Substitutions in a minibinder against a Runella polyketide cyclase family protein

Target, a Runella protein of the polyketide cyclase / dehydrase and lipid transport family: MATKNLLLNHSFTCDLARVYDFILDFRKFGEFHPYMVNVHELKKTATNGIEYQVNEEVLLLGFLKMRPEYNVEVLEIEKDKHVRYVSNVKGGIVLVIDFNFVYDKNTNQVELAEHIVVKGNRWLIAYFITLLKKAHLQLFDNLAGSL

Starting binder, 65 residues in three helices and their loops: NEEEADPEERAQYVEFARELVRLWLARGGGVSLARVERRLRAAAGPPAAAPRIEIFREVVAELQQ

A model of the two together, with the target as the first chain:
């Protein structure tokens, strides 16, 4: 079992609510994600989060189209400041993403820090994290273009 | 600079590679080891990719017999 970390930072000129609501409502997040083809809200969890079912279409190693299905729990850790995603992905991979928001009302700037922790098989997660990084860079570029 | 997997992690990766190659062969595609090697080197870098490339070579040889 190995752990890999990835830190991504994103900046937007907009009201905090535009970015915060996008992250909190996982269906919106899924609409901008390059691999997610369906996102369905399932239930409120015992930890007061919201669980979603995700269907993806992804090309592994450049030649094998896969359609993984998995669940994501979205947790509002602190309103307007901190949202967490928790997933158990196929192959024994555990994914935790912490989003932290800093808003400067004087400049109307949102600073979003994304701390990604991936746990699992050392060789599998080394490849998984490259796909994740590419997907999230594309997603937040798309978001920035829509604001 | 080290990306060594313990024996259990290596065995899990072998089964992963076996699953992928079986799926590709079942879809009627020939397995291109050159393409697999290129993708693995891009993702992990050449020295780190070598043991994974060897696993795919072994699995392809096994499953095409």

The site has two main parts: a largely hydrophobic stretch from target Leu60 to Met66, and a loop and helix from target Asn121 to Thr130. Binder helix 1 spans both, helix 2 lies mostly against the former, and helix 3 and the N-terminal loop meet the latter. Below, residues are the binder's unless marked as the target's.

All structures and outcomes here are computed predictions about the interface, not measurements. Each trial is compared with the baseline, the best design so far.

1. What happens with p.Trp24Arg in helix 1 and p.Gly30Arg in the following loop? Result: the variant comes out ahead in the prediction and becomes the baseline. Trp24 rests against target Phe63, while Arg24 also reaches target Leu64, perhaps because its long chain is more flexible. Arg30 has no stable partner, but neither substitution can be credited alone.

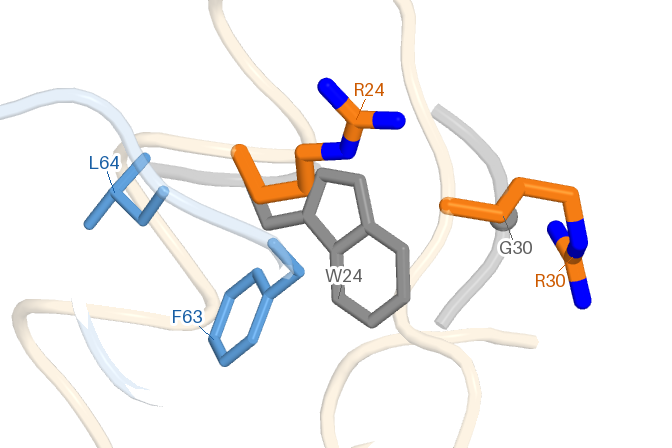
p.Trp24Arg and p.Gly30Arg with target Phe63 and Leu64, showing old side chains in gray, new ones in orange and target residues in blue. Here and below, any dashes link polar atoms that lie close in one sampled model; the discussion ignores those that don't recur across predictions.

2. How do p.Glu3Asp in the N-terminal loop and p.Ala44Leu in helix 2 fare? Result: this design is expected to be a much stronger binder, and both substitutions are carried forward. Position 3 gives up a faint contact with target Trp123. Leu44 reaches target Ala126, which alanine does not, and Ala43 settles against target Tyr127. Fuller hydrophobic coverage of that helix is a plausible reason.

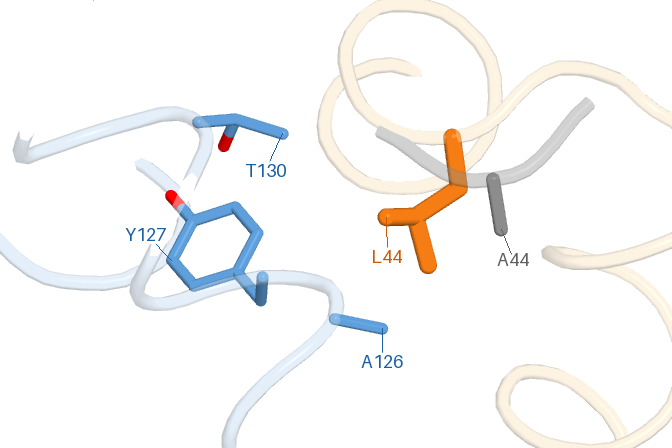
p.Ala44Leu with target Ala126, Tyr127 and Thr130.

3. What about p.Arg10Met and p.Tyr13Ser, both in helix 1? Result: the variant is far less likely to bind, by the model. In the baseline, both residues lean on target Trp123, and Tyr13 also covers target Leu124. The variant cannot be placed reliably, so its contacts are unknown. Losing the aromatic ring may leave that hydrophobic surface uncovered.

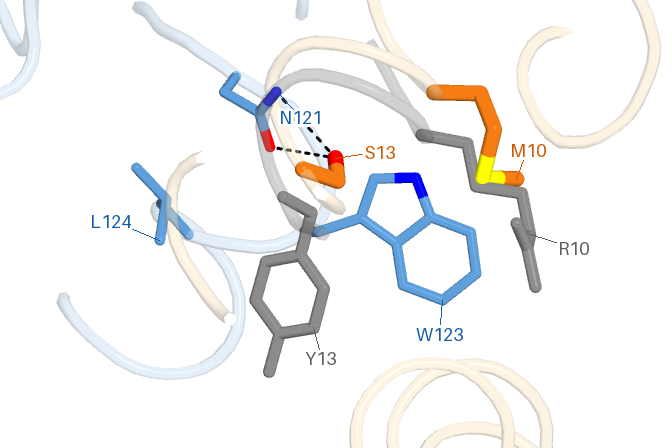
p.Tyr13Ser and p.Arg10Met with target Asn121, Trp123 and Leu124.

4. Where do p.Gln12Asn in helix 1 and p.Arg39Gln in helix 2 leave the design? Result: it is about level in the prediction, and the baseline stays. The shorter Asn12 loses the hydrogen bond to target Asn121, while Gln39 lies against target Leu61 and Gly62 as arginine does. Neither that bond nor that charge appears essential.

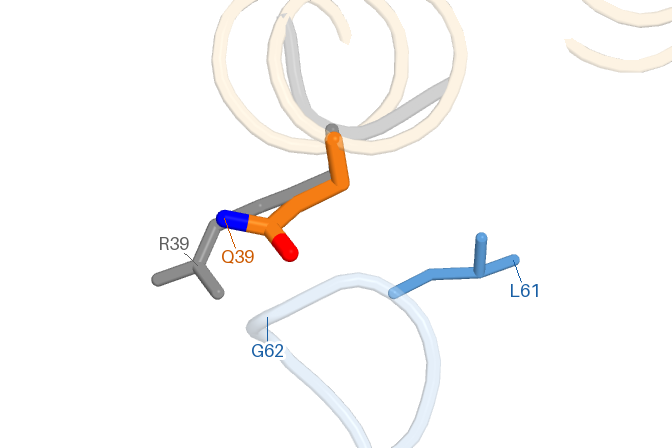
p.Arg39Gln with target Leu61 and Gly62.

5. What if p.Arg10Glu is paired with p.Ile55Val in helix 3? Result: by the model, binding is about as likely as before, so the baseline stands. Both positions withdraw from target Trp123, Glu10 only grazing it. New contacts, of Glu9 with target Arg122 and Arg39 with target Tyr127, may compensate. This tolerance at position 10 points toward Tyr13 as the larger loss in trial 3.

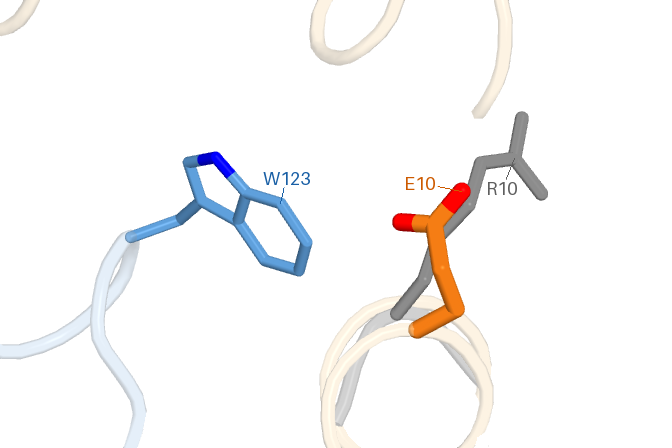
p.Arg10Glu with target Trp123.

6. How does helix 1 take p.Glu9Arg and p.Arg27Trp? Result: a much weaker binder is expected. Baseline Glu9 forms a salt bridge with target Arg122 and hydrogen bonds to the backbone of target Met1 and Arg122, while Arg27 bonds to the backbone of target Lys65. No trustworthy arrangement emerges for the variant. Reversing the charge at position 9 could disrupt its network, though Trp27 may contribute.

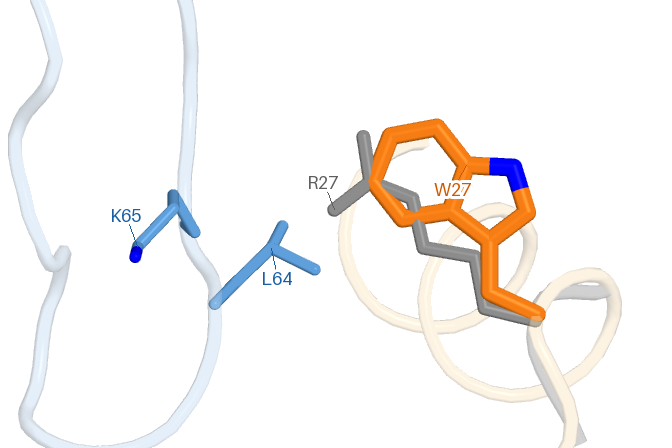
p.Arg27Trp with target Leu64 and Lys65, the variant overlaid on the baseline pose.

7. What follows from p.Phe16Leu in helix 1 and p.Val36Glu in helix 2? Result: the pair comes out far behind in the prediction. Leu16 still meets target Leu124, and Glu36 keeps valine's contact with target Phe63 while adding a hydrogen bond to its backbone. The contacts alone do not explain the drop. A carboxylate may be costly in such oily surroundings, or leucine may fill less space than the ring.

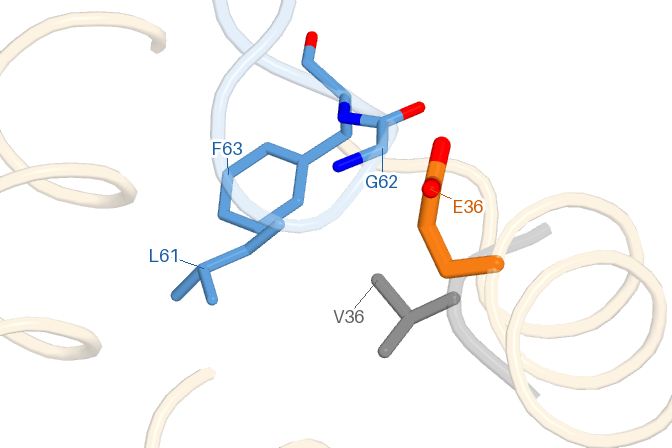
p.Val36Glu with target Leu61, Gly62 and Phe63.

8. And p.Leu23Val in helix 1, with p.Val31Trp in the loop after it? Result: expected binding is essentially unchanged, and neither is kept. Val23 retreats from target Leu64 and Met66, whereas Trp31 maintains the contact with target Phe63 and extends to target Leu64. The loss and gain may cancel.

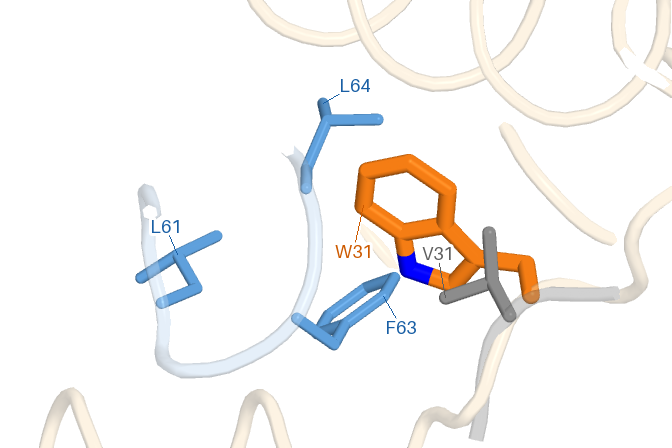
p.Val31Trp with target Leu61, Phe63 and Leu64.

9. What do p.Glu9Gln and p.Arg10Leu do together? Result: the model makes binding far less likely. It finds no dependable placement for the binder. Glutamine has nearly the shape of glutamate but cannot form the salt bridge to target Arg122, suggesting that the charge matters. The change at position 10, beside target Trp123, may also play a part.

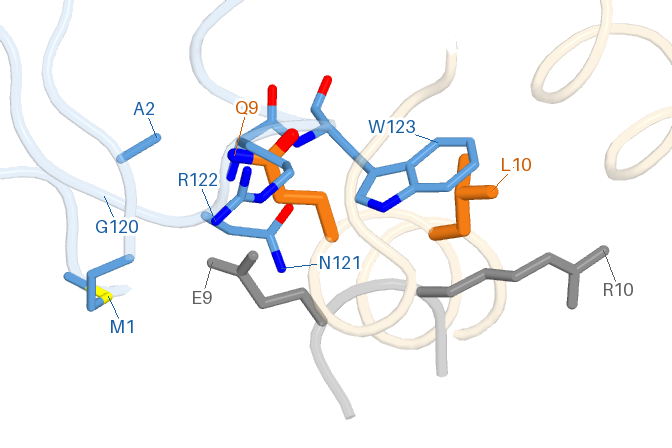
p.Glu9Gln and p.Arg10Leu overlaid on the baseline pose, with target Met1, Ala2 and Gly120 to Trp123.

10. How do p.Glu9Ser and p.Arg10Trp compare with the baseline? Result: they fall far behind in the prediction. The binder sits differently, with Ser9 just brushing target Thr130 and Trp10 making no lasting contact. Serine is probably unable, being short and neutral, to hold helix 1 at target Arg122.

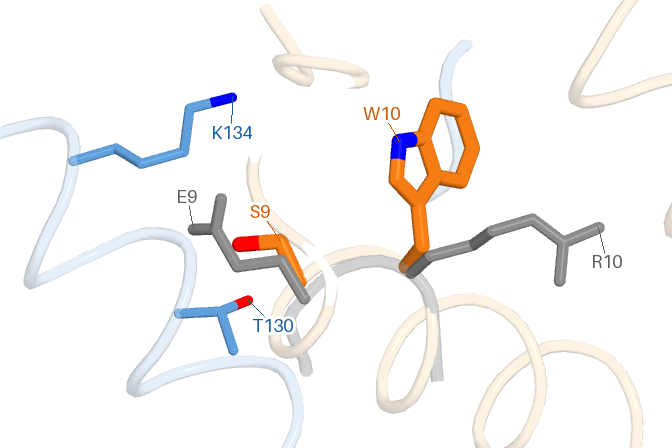
p.Glu9Ser and p.Arg10Trp with target Thr130 and Lys134, the old binder overlaid on the new pose.

11. What is the effect of p.Val31Asp in the loop and p.Arg52Met in helix 3? Result: the variant is expected to bind much more weakly. Asp31 abandons valine's contact with target Phe63. Met52 still lies against target Trp123 but lacks arginine's hydrogen bonds to the backbone of target Arg122 and Trp123. Arg27 also loses its bond to target Lys65. Any of these losses could matter.

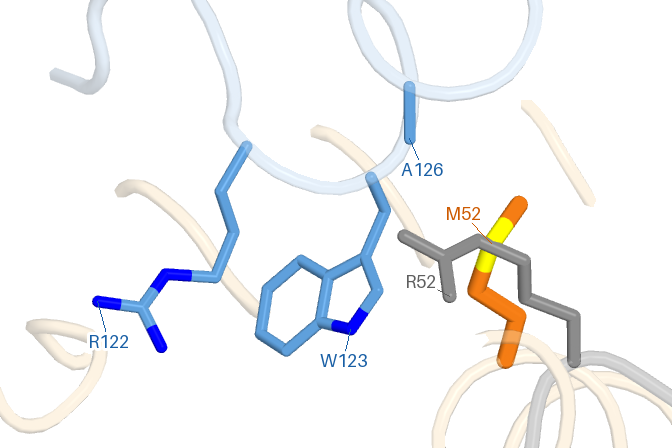
p.Arg52Met with target Arg122, Trp123 and Ala126.

12. What if helix 3 carries p.Arg52Asn and p.Phe56Trp? Result: this design is less likely to bind, by the model. Asn52 keeps the hydrogen bond to the backbone of target Trp123 but not to that of target Arg122, and Gln12 loses its bond to target Asn121. Trp56 retains the contact with target Leu61 and adds target Phe63, apparently without making up the difference.

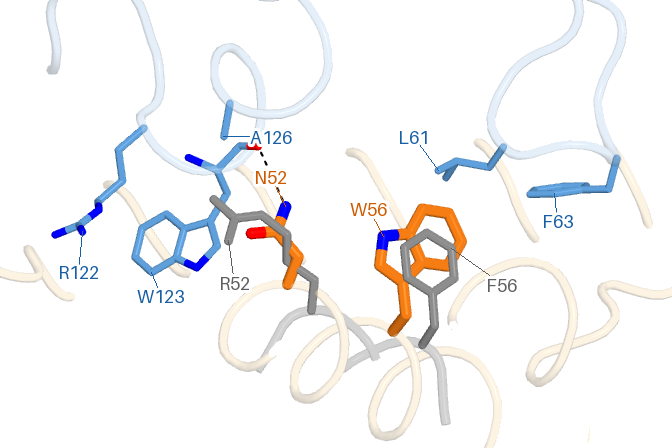
p.Arg52Asn and p.Phe56Trp with target Leu61, Phe63, Arg122, Trp123 and Ala126.

13. Where does p.Phe16Trp with p.Arg52Leu land? Result: the prediction puts it far behind. Trp16 meets target Leu124 as phenylalanine does. Leu52 touches target Trp123 without hydrogen bonding, and Pro51 and Ile55 slip off that residue. As with methionine, nonpolar contact seems a poor replacement at position 52, although the bulkier Trp16 may share responsibility.

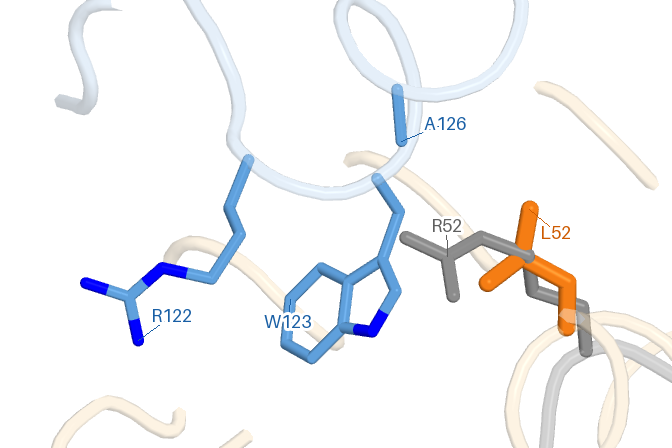
p.Arg52Leu with target Arg122, Trp123 and Ala126.

14. What comes of p.Glu4Pro in the N-terminal loop with p.Arg52Val? Result: binding is far less likely, by the model. Glu4 bonds through its backbone to target Arg122, a link lost with the more rigid proline. Val52 stays against target Trp123 but offers no side-chain donor, and Pro51 and Ile55 again lose contact. The missing hydrogen bonds are a likely cause.

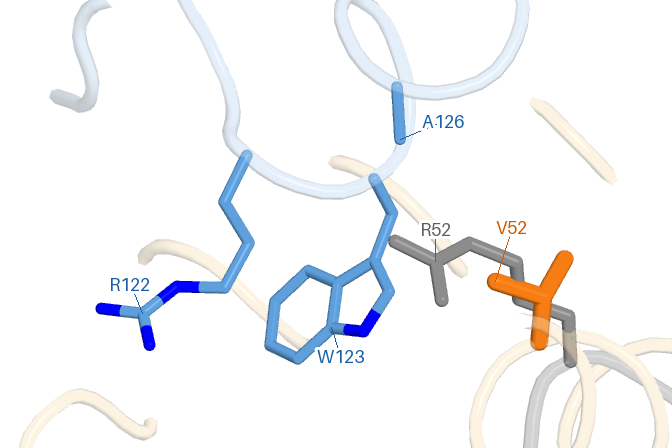
p.Arg52Val with target Arg122, Trp123 and Ala126.

15. How does p.Asp6Thr in the N-terminal loop combine with p.Ile55Val? Result: a stronger binder is expected, and it becomes the baseline. Thr6 drops a slight contact with target Arg122, and Val55 only skims target Trp123, so direct contacts do not explain the gain. The loop may settle better: the backbones of Glu2 and Asp3 now bond to target Arg122 and Trp123 respectively, and Ala5 rests on that tryptophan. Since p.Ile55Val has a different partner in trial 5, its own effect remains uncertain.

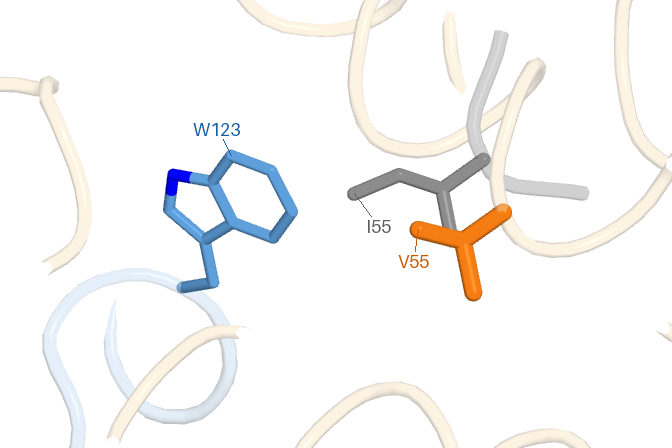
p.Ile55Val with target Trp123.

16. What happens with p.Glu9Ile in helix 1 and p.Arg30Trp in the following loop? Result: the design comes out far behind in the prediction. Ile9 keeps its backbone bond to target Asn121 and still touches target Arg122, but the salt bridge and side-chain hydrogen bonds disappear. Position 30 loses only a glancing contact with target Phe63, making the missing carboxylate the likelier explanation.

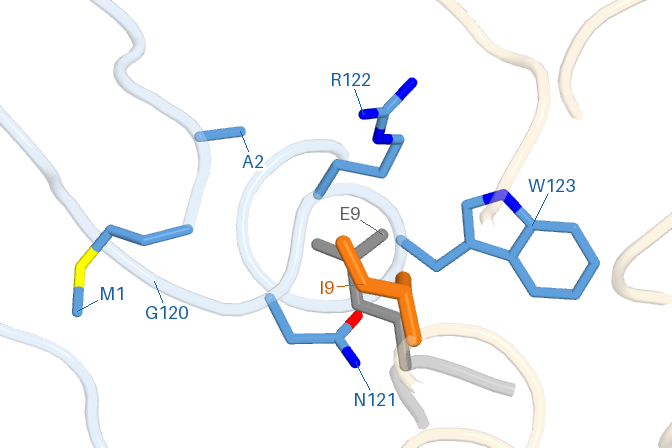
p.Glu9Ile with target Met1, Ala2 and Gly120 to Trp123.

The best design is that of trial 15, which carries p.Glu3Asp, p.Asp6Thr, p.Trp24Arg, p.Gly30Arg, p.Ala44Leu and p.Ile55Val. Its interface is confidently predicted, and it is expected to be a much stronger binder than the start.

Final sequence: NEDEATPEERAQYVEFARELVRLRLARGGRVSLARVERRLRAALGPPAAAPRIEVFREVVAELQQ

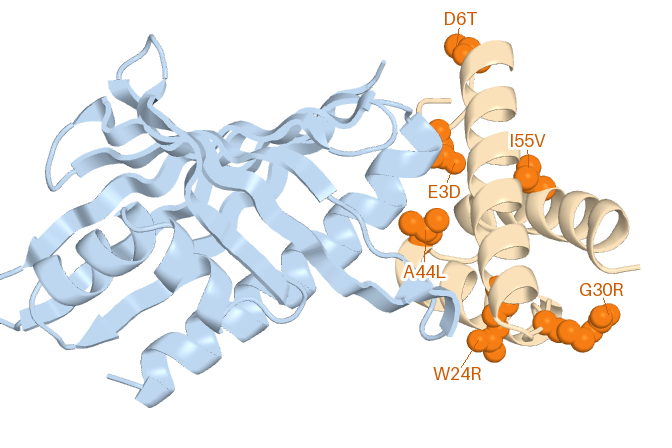
The whole final complex, with the target pale blue, the binder pale orange and side chains that differ from the start as orange spheres.

What, then, does this target want from a binder? The predictions favor polar anchors around target Arg122 and Trp123: glutamate at position 9 for a salt bridge and hydrogen bonds, and arginine at position 52 as a donor to the target backbone. Every variant replacing either falls behind, though always alongside a second substitution.

Around these anchors, they favor hydrophobic cover: Tyr13 and Phe16 over target Leu124, Leu44 against target Ala126 and Tyr127, and nonpolar residues at positions 31 and 36 beside target Phe63. The preferred design also has Arg24 on target Leu64 and an N-terminal loop that bonds through its backbone. Positions 10, 12, 23, 39 and 55 appear to tolerate some change. The predictions argue against removing the charge at 9, a purely nonpolar residue at 52, a small one at 13, and acidic side chains next to target Phe63.